Biochemist: The target is a bacterial OB-fold nucleic acid binding domain-containing protein: MKKSLISLFSMLIMSFSVHATEARIEAYKAPFHVGETVMACGKVAQVSQGKKSQYLNLDKSYPNQTLTILIWNRNLKPFEERFGKLDNLEDQKICVRGKITEYKNKLQIQVSNPQYLRLMK

The starting binder is a nanobody: EVQLLESGGGEVQPGGSLRLSCAASGFTVRISWMSWYRQAPGKQREWVSVIDNSGETNYAESVKGRFTISRDNAKNTLYLQMSSLRAEDTAVYYCAKYSFGRGGAYLYWGQGTLVTVKP

Here is the predicted structure of the unmutated complex.
Amino acid sequence: MKKSLISLFSMLIMSFSVHATEARIEAYKAPFHVGETVMACGKVAQVSQGKKSQYLNLDKSYPNQTLTILIWNRNLKPFEERFGKLDNLEDQKICVRGKITEYKNKLQIQVSNPQYLRLMK
Amino acid sequence: EVQLLESGGGEVQPGGSLRLSCAASGFTVRISWMSWYRQAPGKQREWVSVIDNSGETNYAESVKGRFTISRDNAKNTLYLQMSSLRAEDTAVYYCAKYSFGRGGAYLYWGQGTLVTVKP
Repeated sequence: MKKSLISLFSMLIMSFSVHATEARIEAYKAPFHVGETVMACGKVAQVSQGKKSQYLNLDKSYPNQTLTILIWNRNLKPFEERFGKLDNLEDQKICVRGKITEYKNKLQIQVSNPQYLRLMK
Repeated sequence: EVQLLESGGGEVQPGGSLRLSCAASGFTVRISWMSWYRQAPGKQREWVSVIDNSGETNYAESVKGRFTISRDNAKNTLYLQMSSLRAEDTAVYYCAKYSFGRGGAYLYWGQGTLVTVKP
């Protein structure tokens, strides 16, 4: 009558899943993570302006170029408060947390809040 | 010039299998980053799978365990083996090649091959 307590305890350990953190990737690995939320890191090669958005084009030397970070103009003000003009990010390394999607033959992450964008020193 | 020609699509019953092929020319499949994408009627094109120049692969969660990407380097051909097919797998399937340049990862597309899973 002294053996039944031990077997119940071992079954509880198998049910715990660790919370997976988002993969940290270099931006050139973005094709491996389409549809996933990741922390993508790369150098900003170009800041450009579209009709309703700003773009940070992450670029590494050939063949390691990268991923577009899209910031809608309606969300732009908090980014400018934190980083100044986004052009200041050119040639800086950043990391961005977000979902990788394909649009018009290019990979992108849309970012709505500056907390998901880190300037790396 | 990059050219991609998909084949092997068709009608299949639920639970069935198909193998898609993508014959490539103008580049070497063995050393290339390649993917399968699909587009269901009325939906945006979505990523399915990727293989890189080292042979490392990944898959969309919706197809993991059912689909396998592979290549035959002698035939310069990419494959997608699909099994346990479901109605929601009905789509036009596209082979894609990544090109890495100054504007980021750019995709070249084939014309697509239709897969229909009859309910």

Where do they meet?

Structural biologist: All the structures and binding outcomes here are computed predictions rather than measurements. Numbering runs sequentially along each chain, without an antibody scheme.

The target's helical residues Y28, K29, P31 and F32 rest against binder W33, with CDR2 gathered around F32 and CDR3 reaching P31. Binder D52 and E56 form salt bridges with target K29, and framework R45 forms one with target E102. CDR3 also meets the target's loops at Q65 and N105.

Biochemist: How does a candidate with G101A and L107I stack up against the starting binder?

Structural biologist: Far ahead in predicted binding, so it becomes the current lead. In CDR3, I107 keeps leucine's backbone hydrogen bond and packing with target N105 and adds contact with the target's own L107. A101 gives up glycine's faint touch on target Q65. Binder W47 gains a hydrogen bond to the target's P31 backbone, while binder Y106 loses one to N105. The extra hydrophobic packing may help, but neither mutation is tested alone.

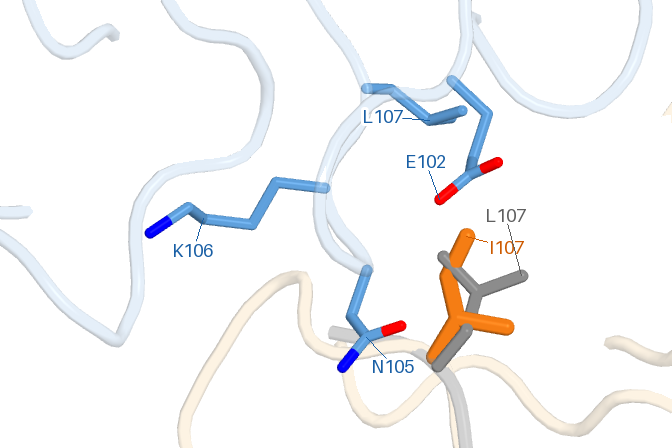
L107I beside target E102, N105, K106 and L107, with the old side chain gray, the new one orange and target residues blue. Only one of the repeated predictions is pictured each time, with dashes for its possible hydrogen bonds; the text counts only contacts that most of the models share.

Biochemist: Could R102G give the binder a tighter hold?

Structural biologist: Yes, a tighter hold is predicted, and the mutation is carried forward. By now this CDR3 arginine has no stable target contact, and glycine only brushes target Y28. Those contacts explain little, though glycine may let the loop settle more easily.

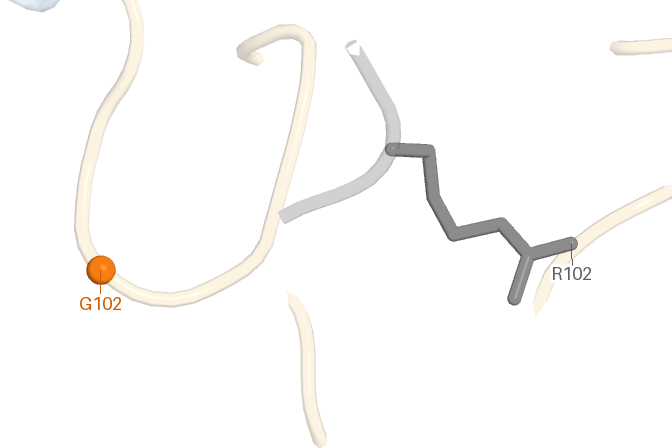
R102G, with the old binder overlaid on the new pose and no target residue near enough to draw.

Biochemist: Following N58D, how does the binder compare with the current lead?

Structural biologist: It is predicted to bind far worse. In CDR2, N58 lies against target F32 and hydrogen-bonds to its backbone, whereas the aspartate candidate cannot be placed reliably. Aspartate is similar in size but lacks the amide's hydrogen-bond donor, and its charge may be unwelcome near target E36.

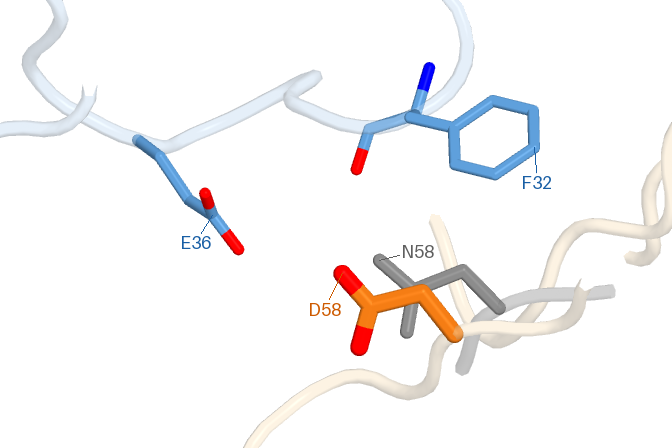
N58D beside target F32 and E36.

Biochemist: Where does Y98F with A105K stand against the current lead?

Structural biologist: Far behind, as modelled. Binder A105 nestles against target Q65, T66 and L107, making backbone hydrogen bonds with Q65 and L107. Lysine loses all that and merely grazes target K106. F98 retains tyrosine's contact with target P31 and adds target L107, but binder I107 loses its packing there and W47 its bond to P31. I suspect the lost backbone pairing, although the two mutations are not separated.

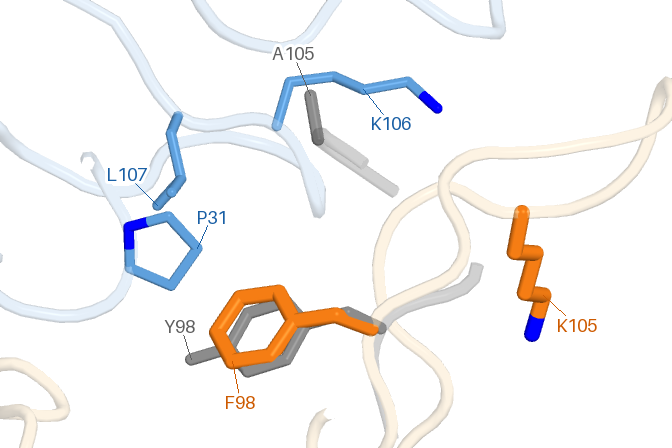
A105K and Y98F near target P31, K106 and L107, with the old binder overlaid on the new pose.

Biochemist: Could A105W, Y106S and I107T tighten the hold?

Structural biologist: No, a much looser hold is expected, with no dependable pose. In the current lead, this stretch pairs with the target's backbone at Q65, N105 and L107, and binder Y106 and I107 both lean on N105. Enlarging the alanine while trimming its neighbors may spoil that fit.

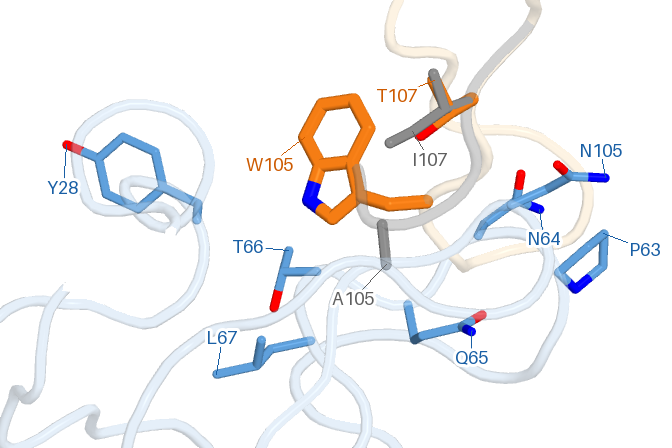
A105W and I107T overlaid on the earlier pose, near target Y28, Q65, T66 and N105.

Biochemist: After N58Q and Y98A, how does binding compare?

Structural biologist: It is computed to be far worse, and the binder's placement is uncertain. Glutamine keeps the amide that N58 offers the target's F32 backbone but extends it by one carbon. Alanine removes the ring that Y98 lays against target P31. Either could be costly.

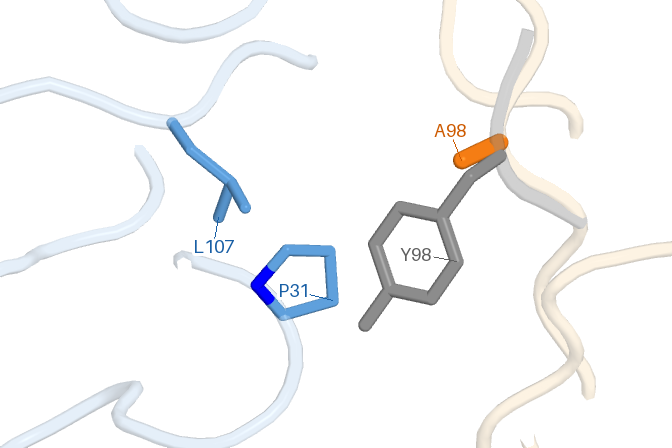
Y98A overlaid on the earlier pose, beside target P31 and L107.

Biochemist: How does the candidate with S99I, G103S and G104P stack up?

Structural biologist: Far behind the current lead in the predictions, without a convincing pose. The original residues only skim the target: S99 at P63, G103 at Y28 and P31, and G104 at Q65 and T66. With so little contact to lose, loop shape is a plausible cause, since glycine allows backbone angles that proline forbids.

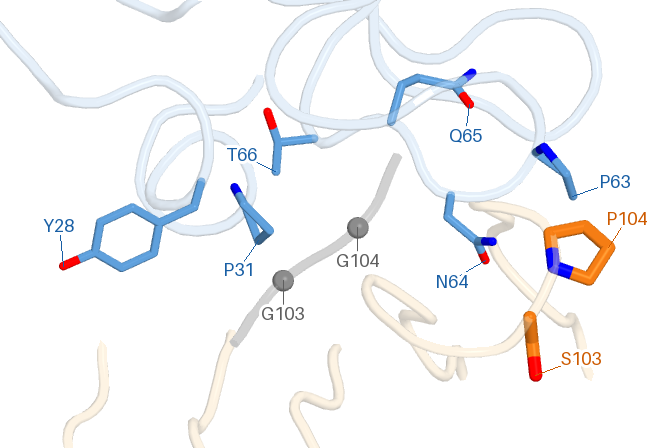
G104P and G103S overlaid on the earlier pose, near target Y28, P31, Q65 and T66.

Biochemist: Might G104V with I107S give a firmer grip?

Structural biologist: No, the predicted grip is much weaker, and no reliable arrangement emerges. Valine adds a branched side chain where glycine passes target Q65 and T66. Serine removes the hydrophobic bulk that binder I107 sets against target N105 and L107. Crowding, lost packing or both could be responsible.

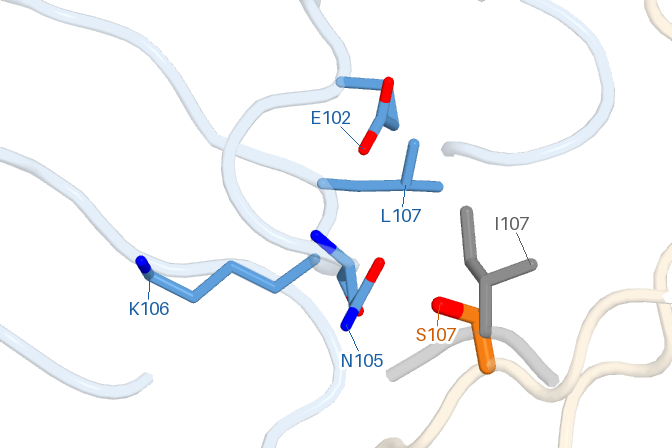
I107S overlaid on the earlier pose, beside target E102, N105, K106 and L107.

Biochemist: Following D52T, A105I and Y106T, how does the binder compare?

Structural biologist: It is predicted to bind better and becomes the current lead, in a shifted pose. I105 packs against target Y28, P31 and T66, exchanging alanine's backbone bonds for one with target N64. T52 lies against target F32 as aspartate did, while T106 leaves target N105 and just brushes N64.

Binder Y37 now meets target E102, N58 hydrogen-bonds to target E36, and the G102 backbone bonds to target K60. In return, binder W33 loses target Y28, and W47's bond and V50's packing with target P31 disappear. Isoleucine plausibly suits the nonpolar surface by the helix, but the gain belongs to the mutations together.

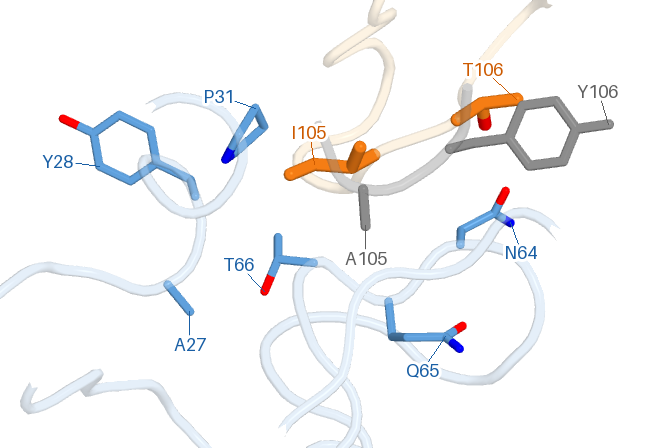
A105I and Y106T near target Y28, P31, N64 and T66, with the old binder overlaid on the new pose.

Biochemist: How does S35R fare against the current lead?

Structural biologist: It falls far behind in modelled binding. Binder S35, in CDR1, makes no lasting target contact, and with arginine the pose is unresolved. Lost contacts cannot explain this, but there may be no room for a long, charged side chain.

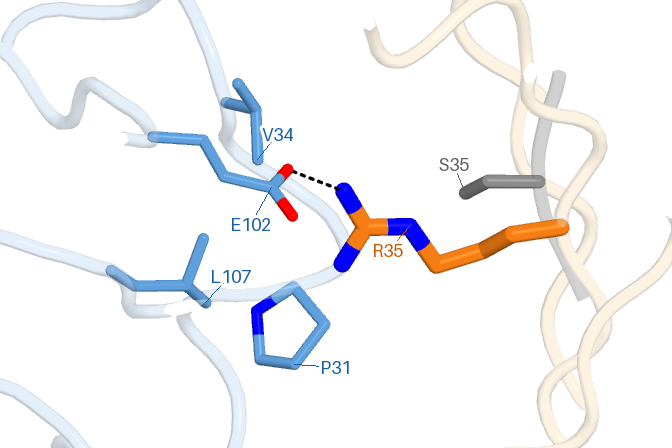
S35R with target P31, V34, E102 and L107.

Biochemist: Could G102W strengthen the hold?

Structural biologist: No, a looser hold is predicted. Tryptophan preserves glycine's backbone hydrogen bond to target K60 but adds no contact. Since glycine also outperforms arginine here, I infer that this position benefits from smallness or flexibility.

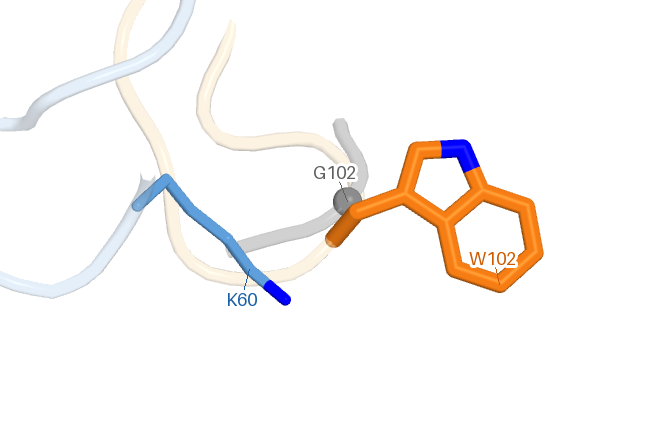
G102W beside target K60.

Biochemist: With R30S and S32N, how does binding compare?

Structural biologist: It is expected to be comparable, so the current lead stays. Neither CDR1 position engages the target steadily before or after, which fits the lack of effect.

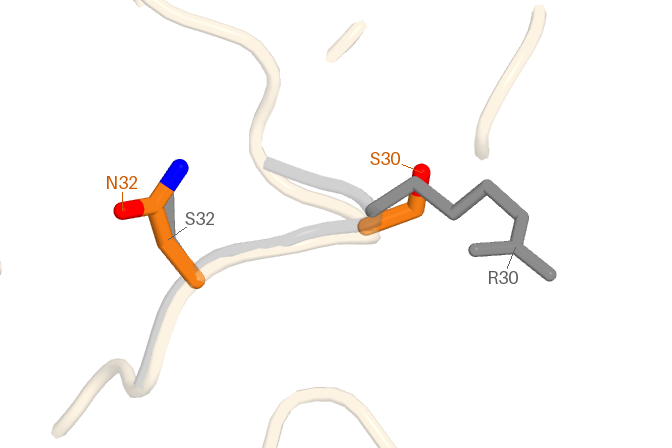
R30S and S32N, with no target residue close enough to draw.

Biochemist: Where does T57L with I105P stand?

Structural biologist: Behind the current lead, by prediction. Binder residue 57 only grazes target F32 either way. Proline keeps isoleucine's contacts with target P31 and T66 but loses Y28, and its backbone bonds to target K106 instead of N64. Binder G104, T106 and I107 gain hydrogen bonds to target N64, K106 and N105 respectively, while G102 loses its bond to K60. The new bonds apparently do not repay what is lost.

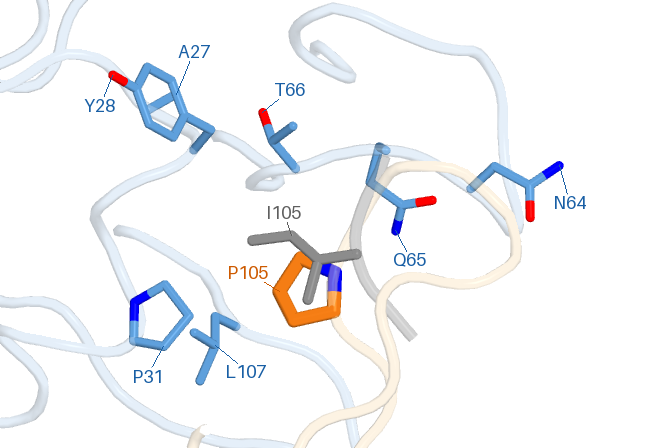
I105P among target Y28, P31, N64 and T66.

Biochemist: Could N58V, G102V and I107S make the hold tighter?

Structural biologist: No, the computed hold is far looser, with no trustworthy pose. Valine cannot reproduce N58's side-chain hydrogen bonds to target E36 and the F32 backbone. V102 may restrict the backbone that reaches target K60, and serine offers target L107 less packing surface than isoleucine. Their individual costs are unknown.

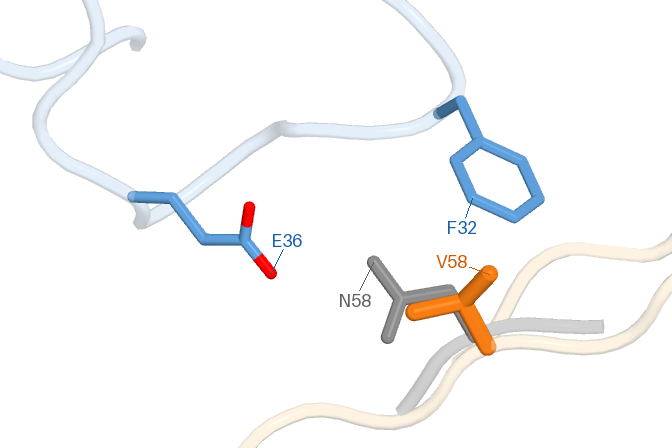
N58V overlaid on the earlier pose, beside target F32 and E36.

Biochemist: Following N53D, how does the candidate compare?

Structural biologist: It binds comparably in the predictions and is not adopted. Neither residue at this CDR2 position holds a target contact. The same chemical swap is very damaging at binder N58, probably because that amide actually bonds to the target.

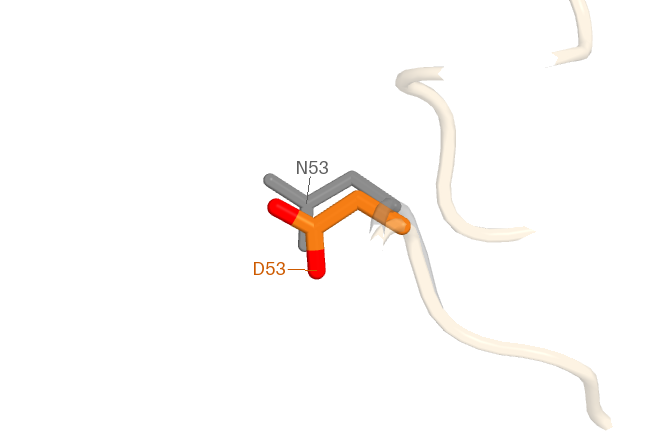
N53D, with no target residue within drawing range.

Biochemist: How does the candidate with G102W, I105L and I107N stack up?

Structural biologist: Far behind the current lead in predicted binding, and its pose is uncertain. G102W, beside target K60, is already unfavorable alone, and the larger drop suggests a further cost from the other mutations. Leucine branches differently from I105 and may fit target Y28, P31 and T66 less well. Asparagine puts a polar amide where binder I107 meets the nonpolar target L107.

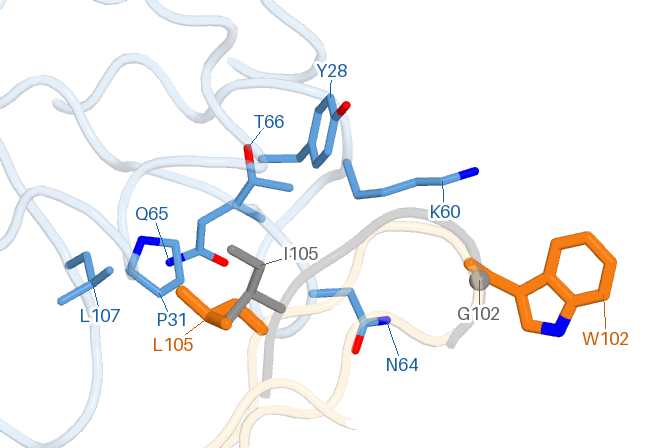
I105L and G102W near target Y28, P31, K60, N64 and T66.

Biochemist: Could W33L with T57I give a tighter hold?

Structural biologist: No, the modelled hold is far looser. In CDR1, leucine still meets target P31 and F32, as tryptophan does, and I57 loses only threonine's light touch on F32. However, binder E56 and N58 both stop packing against F32, and N58 loses its bond to that backbone. The large ring may support CDR2's position, though T57I could also disturb it.

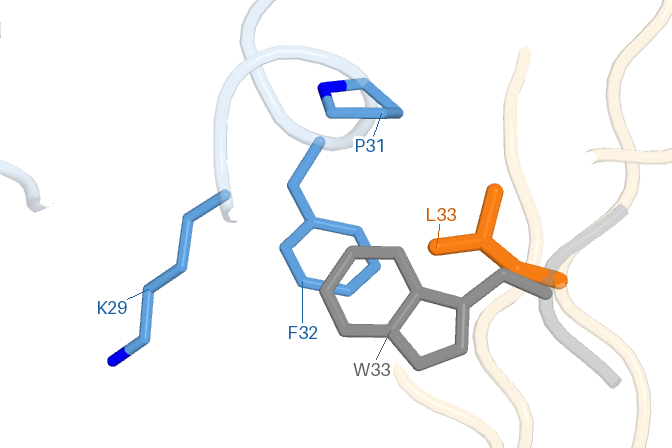
W33L beside target K29, P31 and F32.

Biochemist: Which candidate is best overall?

Structural biologist: The one carrying D52T, G101A, R102G, A105I, Y106T and L107I. It is predicted to bind far better than the starting binder, and its interface is modelled with confidence. Its sequence is: EVQLLESGGGEVQPGGSLRLSCAASGFTVRISWMSWYRQAPGKQREWVSVITNSGETNYAESVKGRFTISRDNAKNTLYLQMSSLRAEDTAVYYCAKYSFAGGGITIYWGQGTLVTVKP

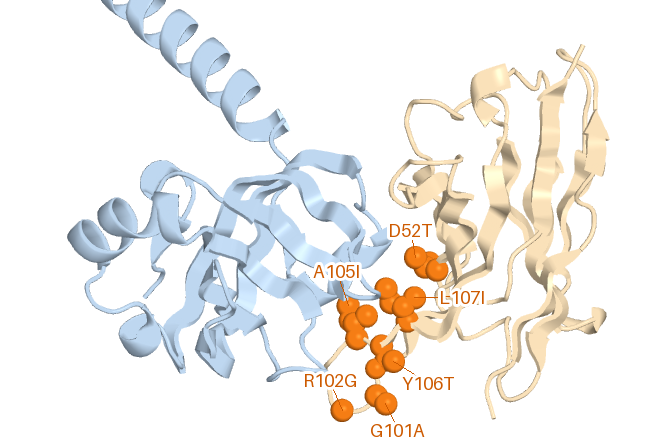
The whole final complex, with the target pale blue, the binder pale orange and the side chains that differ from the start as orange spheres.

Biochemist: What does this target want from a binder?

Structural biologist: The predictions favor a largely aromatic and nonpolar cover over target P31 and F32. Binder W33 spans both, Y98 and F100 rest on P31, and V50, T52 and E56 surround F32. They also favor asparagine at binder position 58, where its amide bonds to target E36 and the F32 backbone. In the framework, W47 covers target V34, Y37 and W109 lie against target E102, and R45 supplies the opposite charge to that glutamate.

In CDR3, the preferred pattern is glycine at 102 through 104, with isoleucine at 105 against target Y28, P31 and T66, and another at 107 against target L107. Apart from position 102, that evidence comes from combined mutations.

The predictions argue against replacing binder N58, adding bulk at 102 or putting arginine at 35. Less directly, they discourage shrinking W33, stiffening the glycine stretch or making 107 polar. The mutations at binder 30, 32 and 53, which have no lasting target contact, make little predicted difference.